# Mutating a minibinder against UreE

Our target is the urease accessory protein UreE from Paenibacillus.

Target sequence: MIIEKIVANLEQMEQSEIKKRHIEKVYLESAHLMKRIQRVKTDHGNELGIRLREPRDLVAGDVLYMDDKNMIVIDVLSDDLLVIKPRSIKEMGTIAHQLGNRHLPAQFEDDEMLVQYDYLVEELLQQLEIPYGREDRKVKQAFRHIGHSHE

Starting binder: PSEAELVAYLQRRRAELVKRLERMIEEAAKRGLNEGAQNAAFFELLRILDGFEKEGLAEGTSREDIEEEIDKLNASFQAILAEQLRRQAQ

Predicted complex (target, then binder):
């Protein structure tokens, strides 16, 4: 089966439409969300070819297939993250500037800056005395380097 | 180069390879390649990408090795499509 478009996303679906269907999952590492063309396997062992016609990334909760009783949905595996918790705009500006100069991709949620674990980044945070944690977390979208195009 | 730099390089080259090979299928389709042969070409593209990623991550692989492989893949895929069009026209 070849999937050429995303038909929905769970965040935009009514709960009644979700609950009436069995969910078959495709588990992807976050980096694989950037692959518009790829072979994937579901948690039921079904193999699929993804061939998105639009230049976009996959996103957590994307529905690859849907009928009256079943749907196939993207679920993202956890990343080992540094969750950076700056106490001020100055601290956020400082760390974002430092990591930007190193070309490290980042995501931002509320007051937090998320980056993939890197021991050099952890050492920098300790040097700067910026609060952070390390945790496994599912991100909604890939960590994409600035200026890199879609497939 | 660091391992992280090599991985980022591979991802960029993969994205470029995908665009080029997919464009070759589209051009063949415009020249009348039948749907069955187009689907077979797409599955061959998937096989190429799987092999490219696996070999690119193998120990001892250099950027020069990766660039040489890309050139071979582009040429061989183009030759496959050209042959399919030739056979279909007979």
């Amino acid at each position: 089966m070849i999937i050429e478009k995303i038909v929905a996303n769970l965040e935009q679906m009514e709960q009644s439409e979700i609950k009436k269907r069995h969910i078959e999952k495709v588990y992807l590492e976050s980096a694989h969300l950037m692959k518009r063309i790829q072979r994937v396997k579901t948690d039921h062992g079904n193999e699929l070819g993804i061939r998105l016609r639009e230049p976009r990334d996959l996103v957590a909760g994307d529905v690859l297939y849907m009928d009256d009783k079943n749907m196939i949905v993207i679920d993202v595996l956890s990343d080992d993250l540094l969750v950076i918790k700056p106490r001020s705009i100055k601290e956020m500006g400082t760390i974002a500037h430092q990591l930007g100069n190193r070309h490290l991709p980042a995501q931002f949620e509320d007051d937090e800056m998320l980056v993939q674990y890197d021991y050099l980044v952890e050492e920098l945070l300790q040097q700067l005395e910026i609060p952070y944690g390390r945790e496994d977390r599912k991100v909604k979208q890939a960590f994409r380097h600035i200026g890199h195009s879609h497939e | 180069p660091s391992e992280a730099e090599l991985v980022a390089y591979l991802q960029r080259r993969r994205a470029e390879l995908v665009k080029r090979l997919e464009r070759m299928i589209e051009e063949a389709a415009k020249r009348g390649l039948n749907e069955g042969a187009q689907n077979a070409a797409f599955f061959e593209l998937l096989r190429i990408l799987d092999g490219f990623e696996k070999e690119g991550l193998a120990e001892g692989t250099s950027r020069e090795d990766i660039e040489e492989e890309i050139d071979k893949l582009n040429a061989s895929f183009q030759a496959i499509l050209a042959e399919q069009l030739r056979r279909q026209a007979q």

Every structure and binding effect here is a model's informed guess, computed rather than measured.

## Glu26Tyr + Phe43Gln

Once Glu26Tyr + Phe43Gln is made, the predicted interaction is badly undermined. In the template, our best design so far, Glu26 on helix 1 grazes the target's Arg53, while Phe43 on helix 2 rests against its Ile2. The variant has no reliable placement. Polar glutamine may suit that hydrophobic spot poorly, but we cannot separate the mutations.

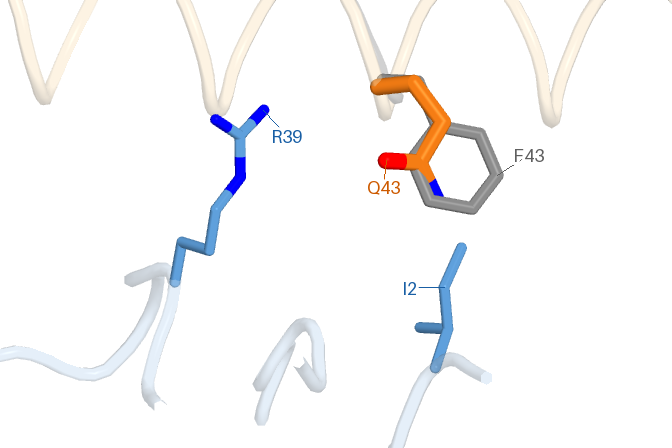
Phe43Gln near the target's Ile2 and Arg39, with the old side chain gray, the new one orange and target residues blue. Dashes in these pictures mark polar contacts in a single prediction; the text goes by what most predictions agree on, which may be fewer bonds.

## Ala15Gly + Asp50Leu

With Ala15Gly + Asp50Leu in place, modelled binding is much weaker than the template's. Ala15 on helix 1 only brushes the target's Glu151, but Asp50 on helix 2 forms a salt bridge with its Arg39. Leucine cannot pair with that charge, and glycine tends to loosen helices. Either might explain why the pose becomes uncertain.

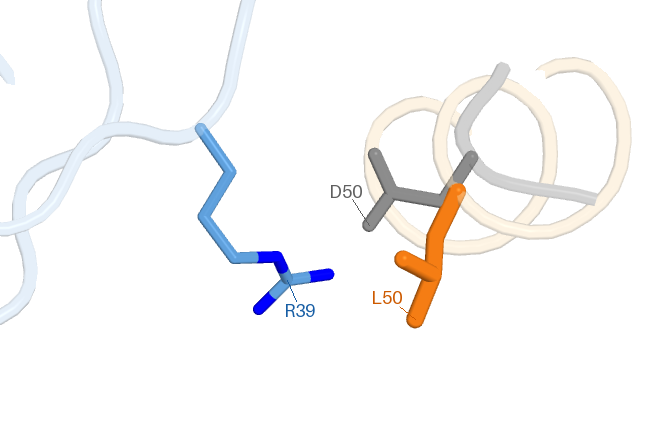
Asp50Leu, laid onto the earlier pose, beside the target's Arg39.

## Glu26Asn + Glu53Met

Predicted binding by the Glu26Asn + Glu53Met variant trails far behind the template's. Both binder positions lose a negative charge: Glu26 near the target's Arg53, and Glu53, on helix 2, bridging to its Lys35. No convincing complex emerges, and I suspect the lost salt bridge contributes.

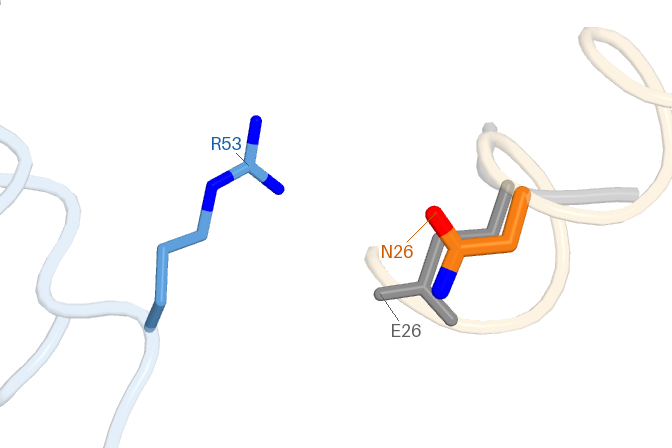
Glu26Asn, overlaid on the earlier pose, near the target's Arg53.

## Asn39Thr + Leu46Ile

A quick pass on Asn39Thr + Leu46Ile: it seems to hurt predicted binding severely. On the template's helix 2, Asn39 skims the target's Ile2, and Leu46 lies against its Gln38 and Arg39. The model cannot dock the variant with confidence. Both replacements branch close to the backbone, which may disturb the helix or its fit.

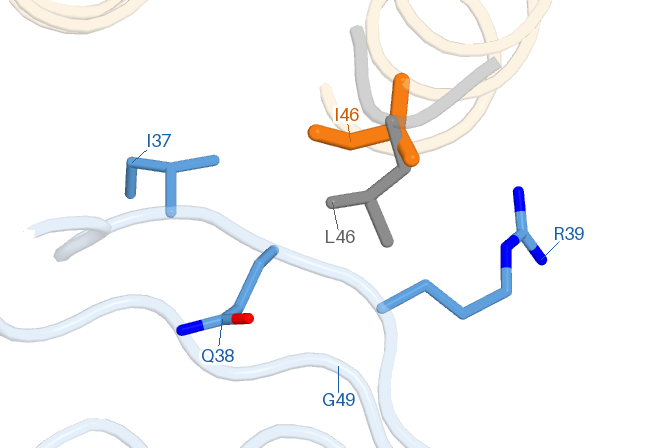
Leu46Ile, placed on the earlier pose, with the target's Ile37, Gln38, Arg39 and Gly49.

## Ala15Asn + Asp50Tyr

For this binder, Ala15Asn + Asp50Tyr is expected to hinder binding greatly. Asparagine replaces an alanine that hardly reaches the target, and bulky, neutral tyrosine removes the charge paired with the target's Arg39. Again there is no dependable pose, though position 15 may share the blame. We still have our starting template.

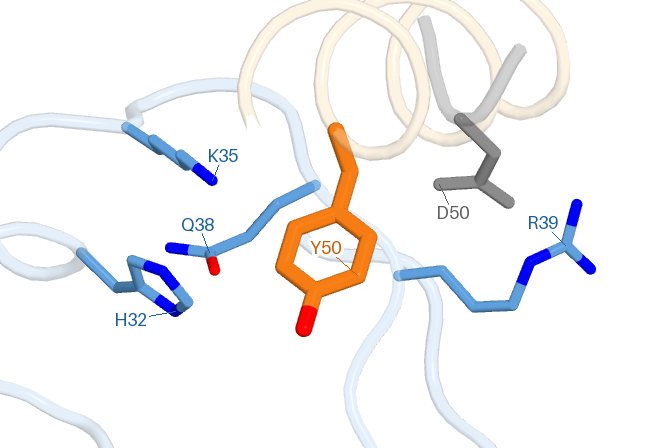
Asp50Tyr, superimposed on the earlier pose, among the target's His32, Lys35, Gln38 and Arg39.

## Asp50Glu

My guess from the model is that Asp50Glu strengthens binding. Glutamate keeps the salt bridge to the target's Arg39 and now also packs against that residue, while the binder's Leu46 gains contact with the target's Ile37. The same charge with a little more reach apparently fits better. This becomes our template.

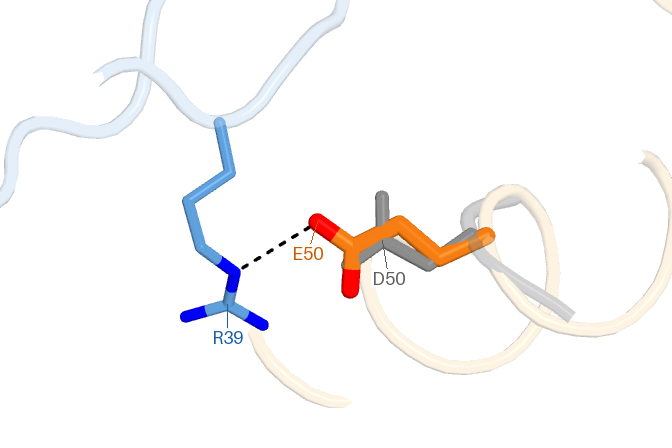
Asp50Glu beside the target's Arg39.

## Arg14Glu + Phe42Val

Once Arg14Glu + Phe42Val is made, the computed interaction is sharply weakened. The template's Arg14, on helix 1, bridges to the target's Glu151, hydrogen-bonds to its Ile37 backbone and touches the like-charged Lys35. Phe42, on helix 2, covers the target's Ile2, Ile37, Gly49 and Arg51. Reversing the charge and shrinking that ring leaves no trustworthy pose, and either could be responsible.

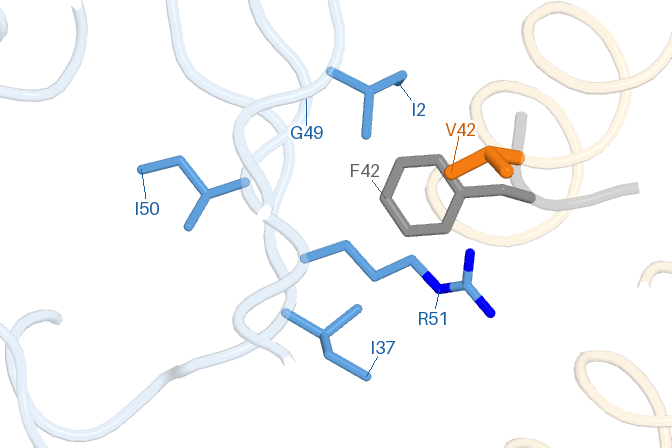
Phe42Val with the target's Ile2, Ile37, Gly49, Ile50 and Arg51.

## Asn39Val + Leu46Gln

With Asn39Val + Leu46Gln in place, predicted binding is far weaker than the template's. Asn39 now sits against the target's Ile2, and Leu46 against its Ile37, Gln38 and Arg39. The variant finds no clear binding position. Leucine's shape and hydrophobicity may matter, but both steps that replace it also change position 39.

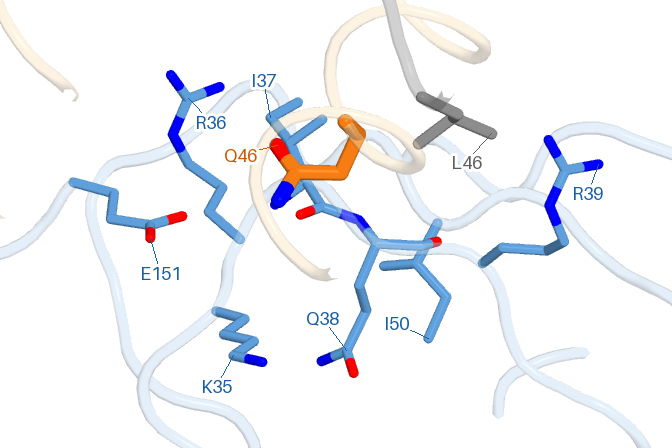
Leu46Gln, laid onto the earlier pose, with nearby target residues including Ile37, Gln38 and Arg39.

## Arg47Asp + Glu53Lys

Modelled binding by the Arg47Asp + Glu53Lys variant falls well short of the template's. Arg47, on helix 2, has only glancing contact with the target's Arg39, so an acid there sounds reasonable. But lysine at position 53 would turn attraction to the target's Lys35 into repulsion. That may be why the docking becomes unreliable.

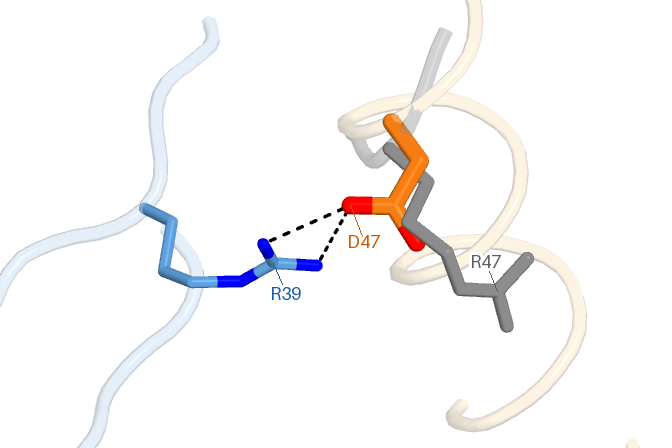
Arg47Asp near the target's Arg39.

## Asn39His

A quick pass on Asn39His: it seems to hurt predicted binding. The larger histidine leans on the target's Ile2 just as asparagine does, so the contacts do not explain the decline. We keep asparagine.

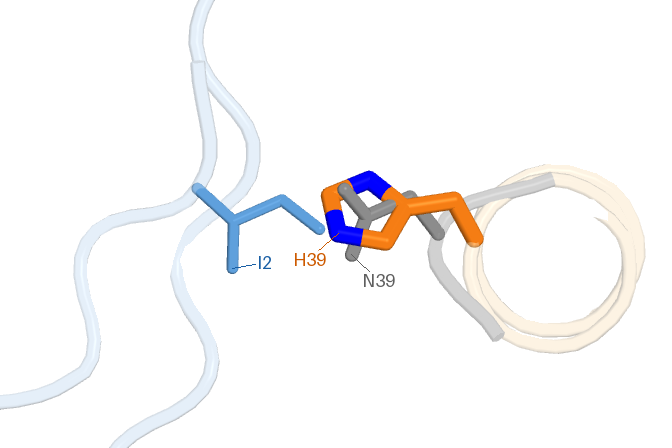
Asn39His against the target's Ile2.

## Lys19Asp + Glu22Gln

For this binder, Lys19Asp + Glu22Gln is predicted to hinder binding severely. On helix 1, position 19 loses its contact with the target's Glu151. Glu22 bridges to the target's Arg36 and Arg51, whereas neutral glutamine merely brushes Ile37 and Arg51. The binder's Leu49 also leaves the target's Ile37, although Phe43 gains a backbone hydrogen bond to its Arg39. The lost charge pairing is a plausible cause.

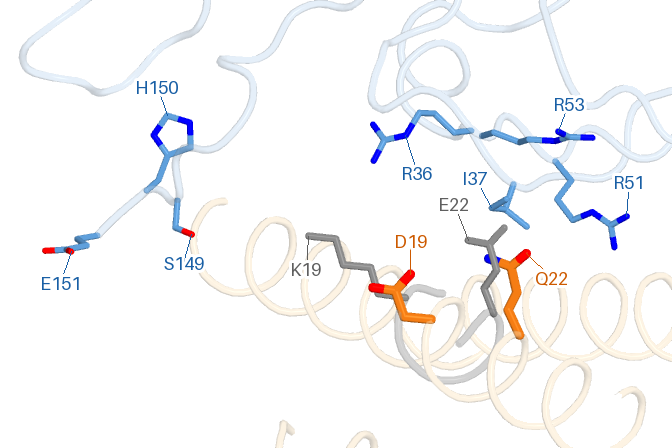
Lys19Asp + Glu22Gln with nearby target residues including Arg36, Ile37, Arg51 and Glu151.

## Lys19Pro + Asn74His

My guess from the prediction is that Lys19Pro + Asn74His strengthens binding. Proline gives up the contact with the target's Glu151, while position 74, on helix 3, goes from no lasting contact to resting on its Ile37.

Notice that the pose shifts. The binder's Arg14 leaves the target's Lys35 and Ile37, and Phe43 spreads onto the target strand at Glu47, Leu48 and Gly49. Proline may bend helix 1 while histidine offers a new foothold, but neither is tested alone. We carry both forward.

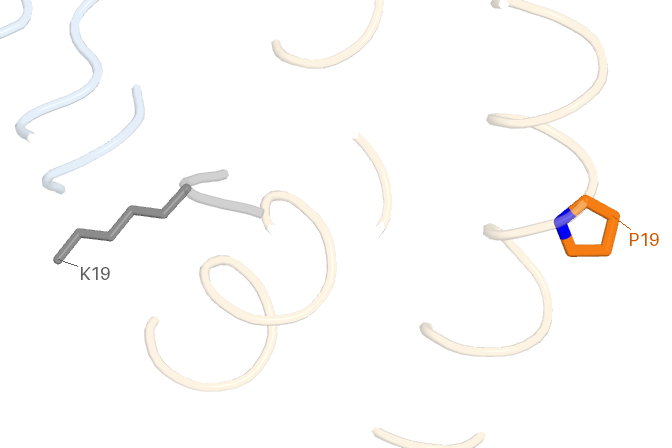
Lys19Pro, with the old binder laid onto the new pose and no target residue close enough to draw.

## Arg14Ala + Gln78Glu

Once Arg14Ala + Gln78Glu is made, the predicted interaction is strengthened. In this pose, neither arginine nor alanine at position 14 steadily touches the target. On helix 3, Gln78 only grazes the target's Arg51, but glutamate forms a salt bridge with its Arg53. The binder's Phe42 also picks up contact with the target's Gly49. The new charge pair is the likelier explanation, though we cannot isolate it. Both mutations enter the template.

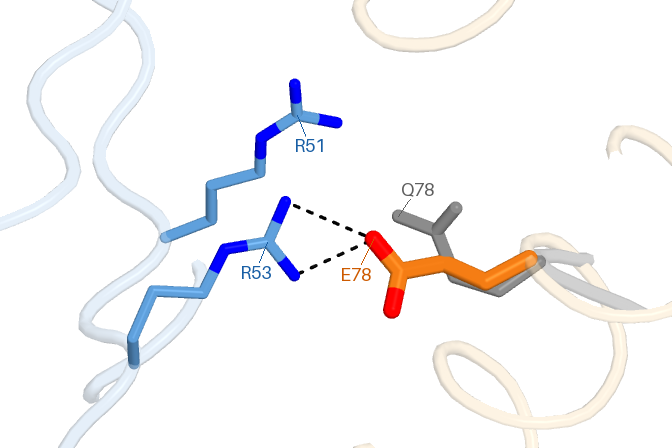
Gln78Glu near the target's Arg51 and Arg53.

## Phe42Asp + Glu67Asp

With Phe42Asp + Glu67Asp in place, computed binding is much weaker than the template's. Asp42 still touches the target's Ile2 and bridges to its Arg51, but loses Ile37 and Gly49. On helix 3, position 67 moves from the target's Met34 and Lys35 to a salt bridge with its Arg36.

The pose shifts too. The binder's Leu46 and Leu49 gain contacts, while Asn39, Glu53 and Arg63 lose their hold on the target's Ile2, Lys35 and Ala31, respectively. New salt bridges apparently cannot repay the lost aromatic packing and the rearrangement.

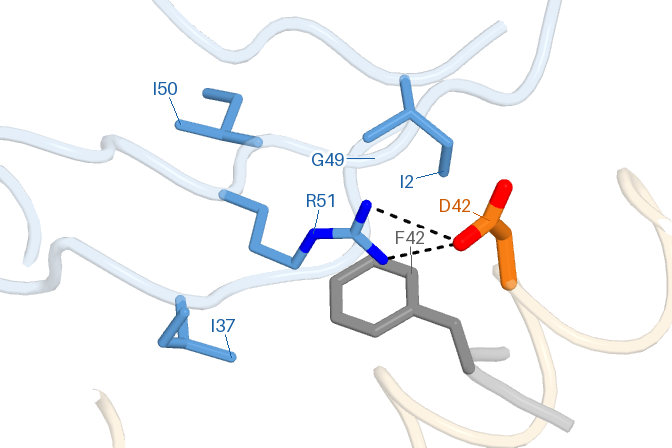
Phe42Asp among the target's Ile2, Ile37, Gly49, Ile50 and Arg51.

## Phe43Tyr + Glu78Leu

Predicted binding by the Phe43Tyr + Glu78Leu variant trails the template's. Tyrosine keeps phenylalanine's packing and adds hydrogen bonds to the target's backbone at Met1 and Gly49, and the binder's Glu67 gains a salt bridge with the target's Lys35. Leucine, however, gives up the bridge to the target's Arg53 and scarcely reaches its Arg51. That loss may outweigh the gains, so tyrosine alone remains an open question.

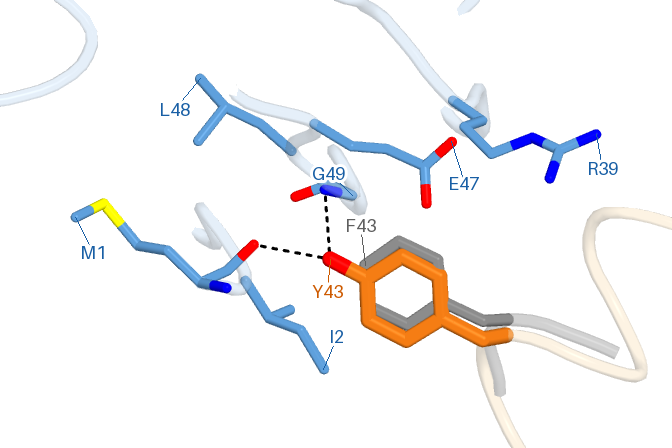
Phe43Tyr with the target's Met1, Ile2, Arg39, Glu47, Leu48 and Gly49.

## What this target wants

Our best design carries Arg14Ala + Lys19Pro + Asp50Glu + Asn74His + Gln78Glu. Its modelled interface is confident, and its predicted binding is far better than at the start.

Final binder: PSEAELVAYLQRRAAELVPRLERMIEEAAKRGLNEGAQNAAFFELLRILEGFEKEGLAEGTSREDIEEEIDKLHASFEAILAEQLRRQAQ

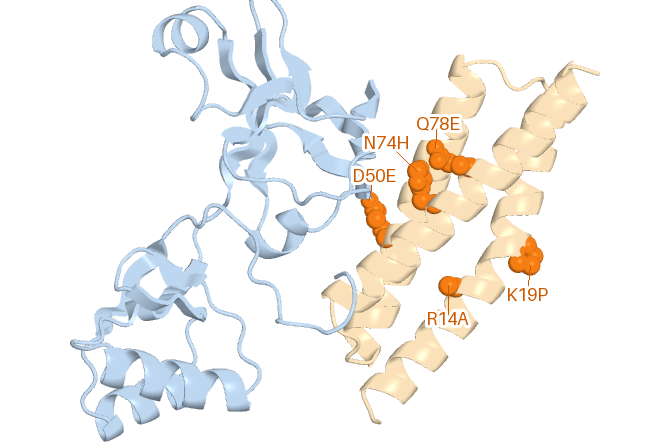
The final complex, with the target pale blue, the binder pale orange and side chains that differ from the start as orange spheres.

The predictions favor a hydrophobic center on helix 2, with helix 3 alongside. Aromatic Phe42 and Phe43, together with Leu46, cover the target's strands around Ile2, Ile37 and Gly49. The binder's Asn39 and His74 add packing against Ile2 and Ile37, respectively, while its Arg63, Glu64 and Glu67 gather around the target's Met34, with Glu64 also hydrogen-bonding to His145.

Around that center, the predictions favor acids facing the target's positive charges: the binder's Glu50 with Arg39, Glu53 with Lys35, Asp71 with Arg36, and Glu78 with Arg53. At position 50, glutamate is preferred to aspartate.

They argue against shrinking the central side chains or making them strongly polar, against removing or reversing the paired acids, and against histidine at binder position 39. Most of these warnings come from double mutations, so treat them as patterns that still need testing one residue at a time.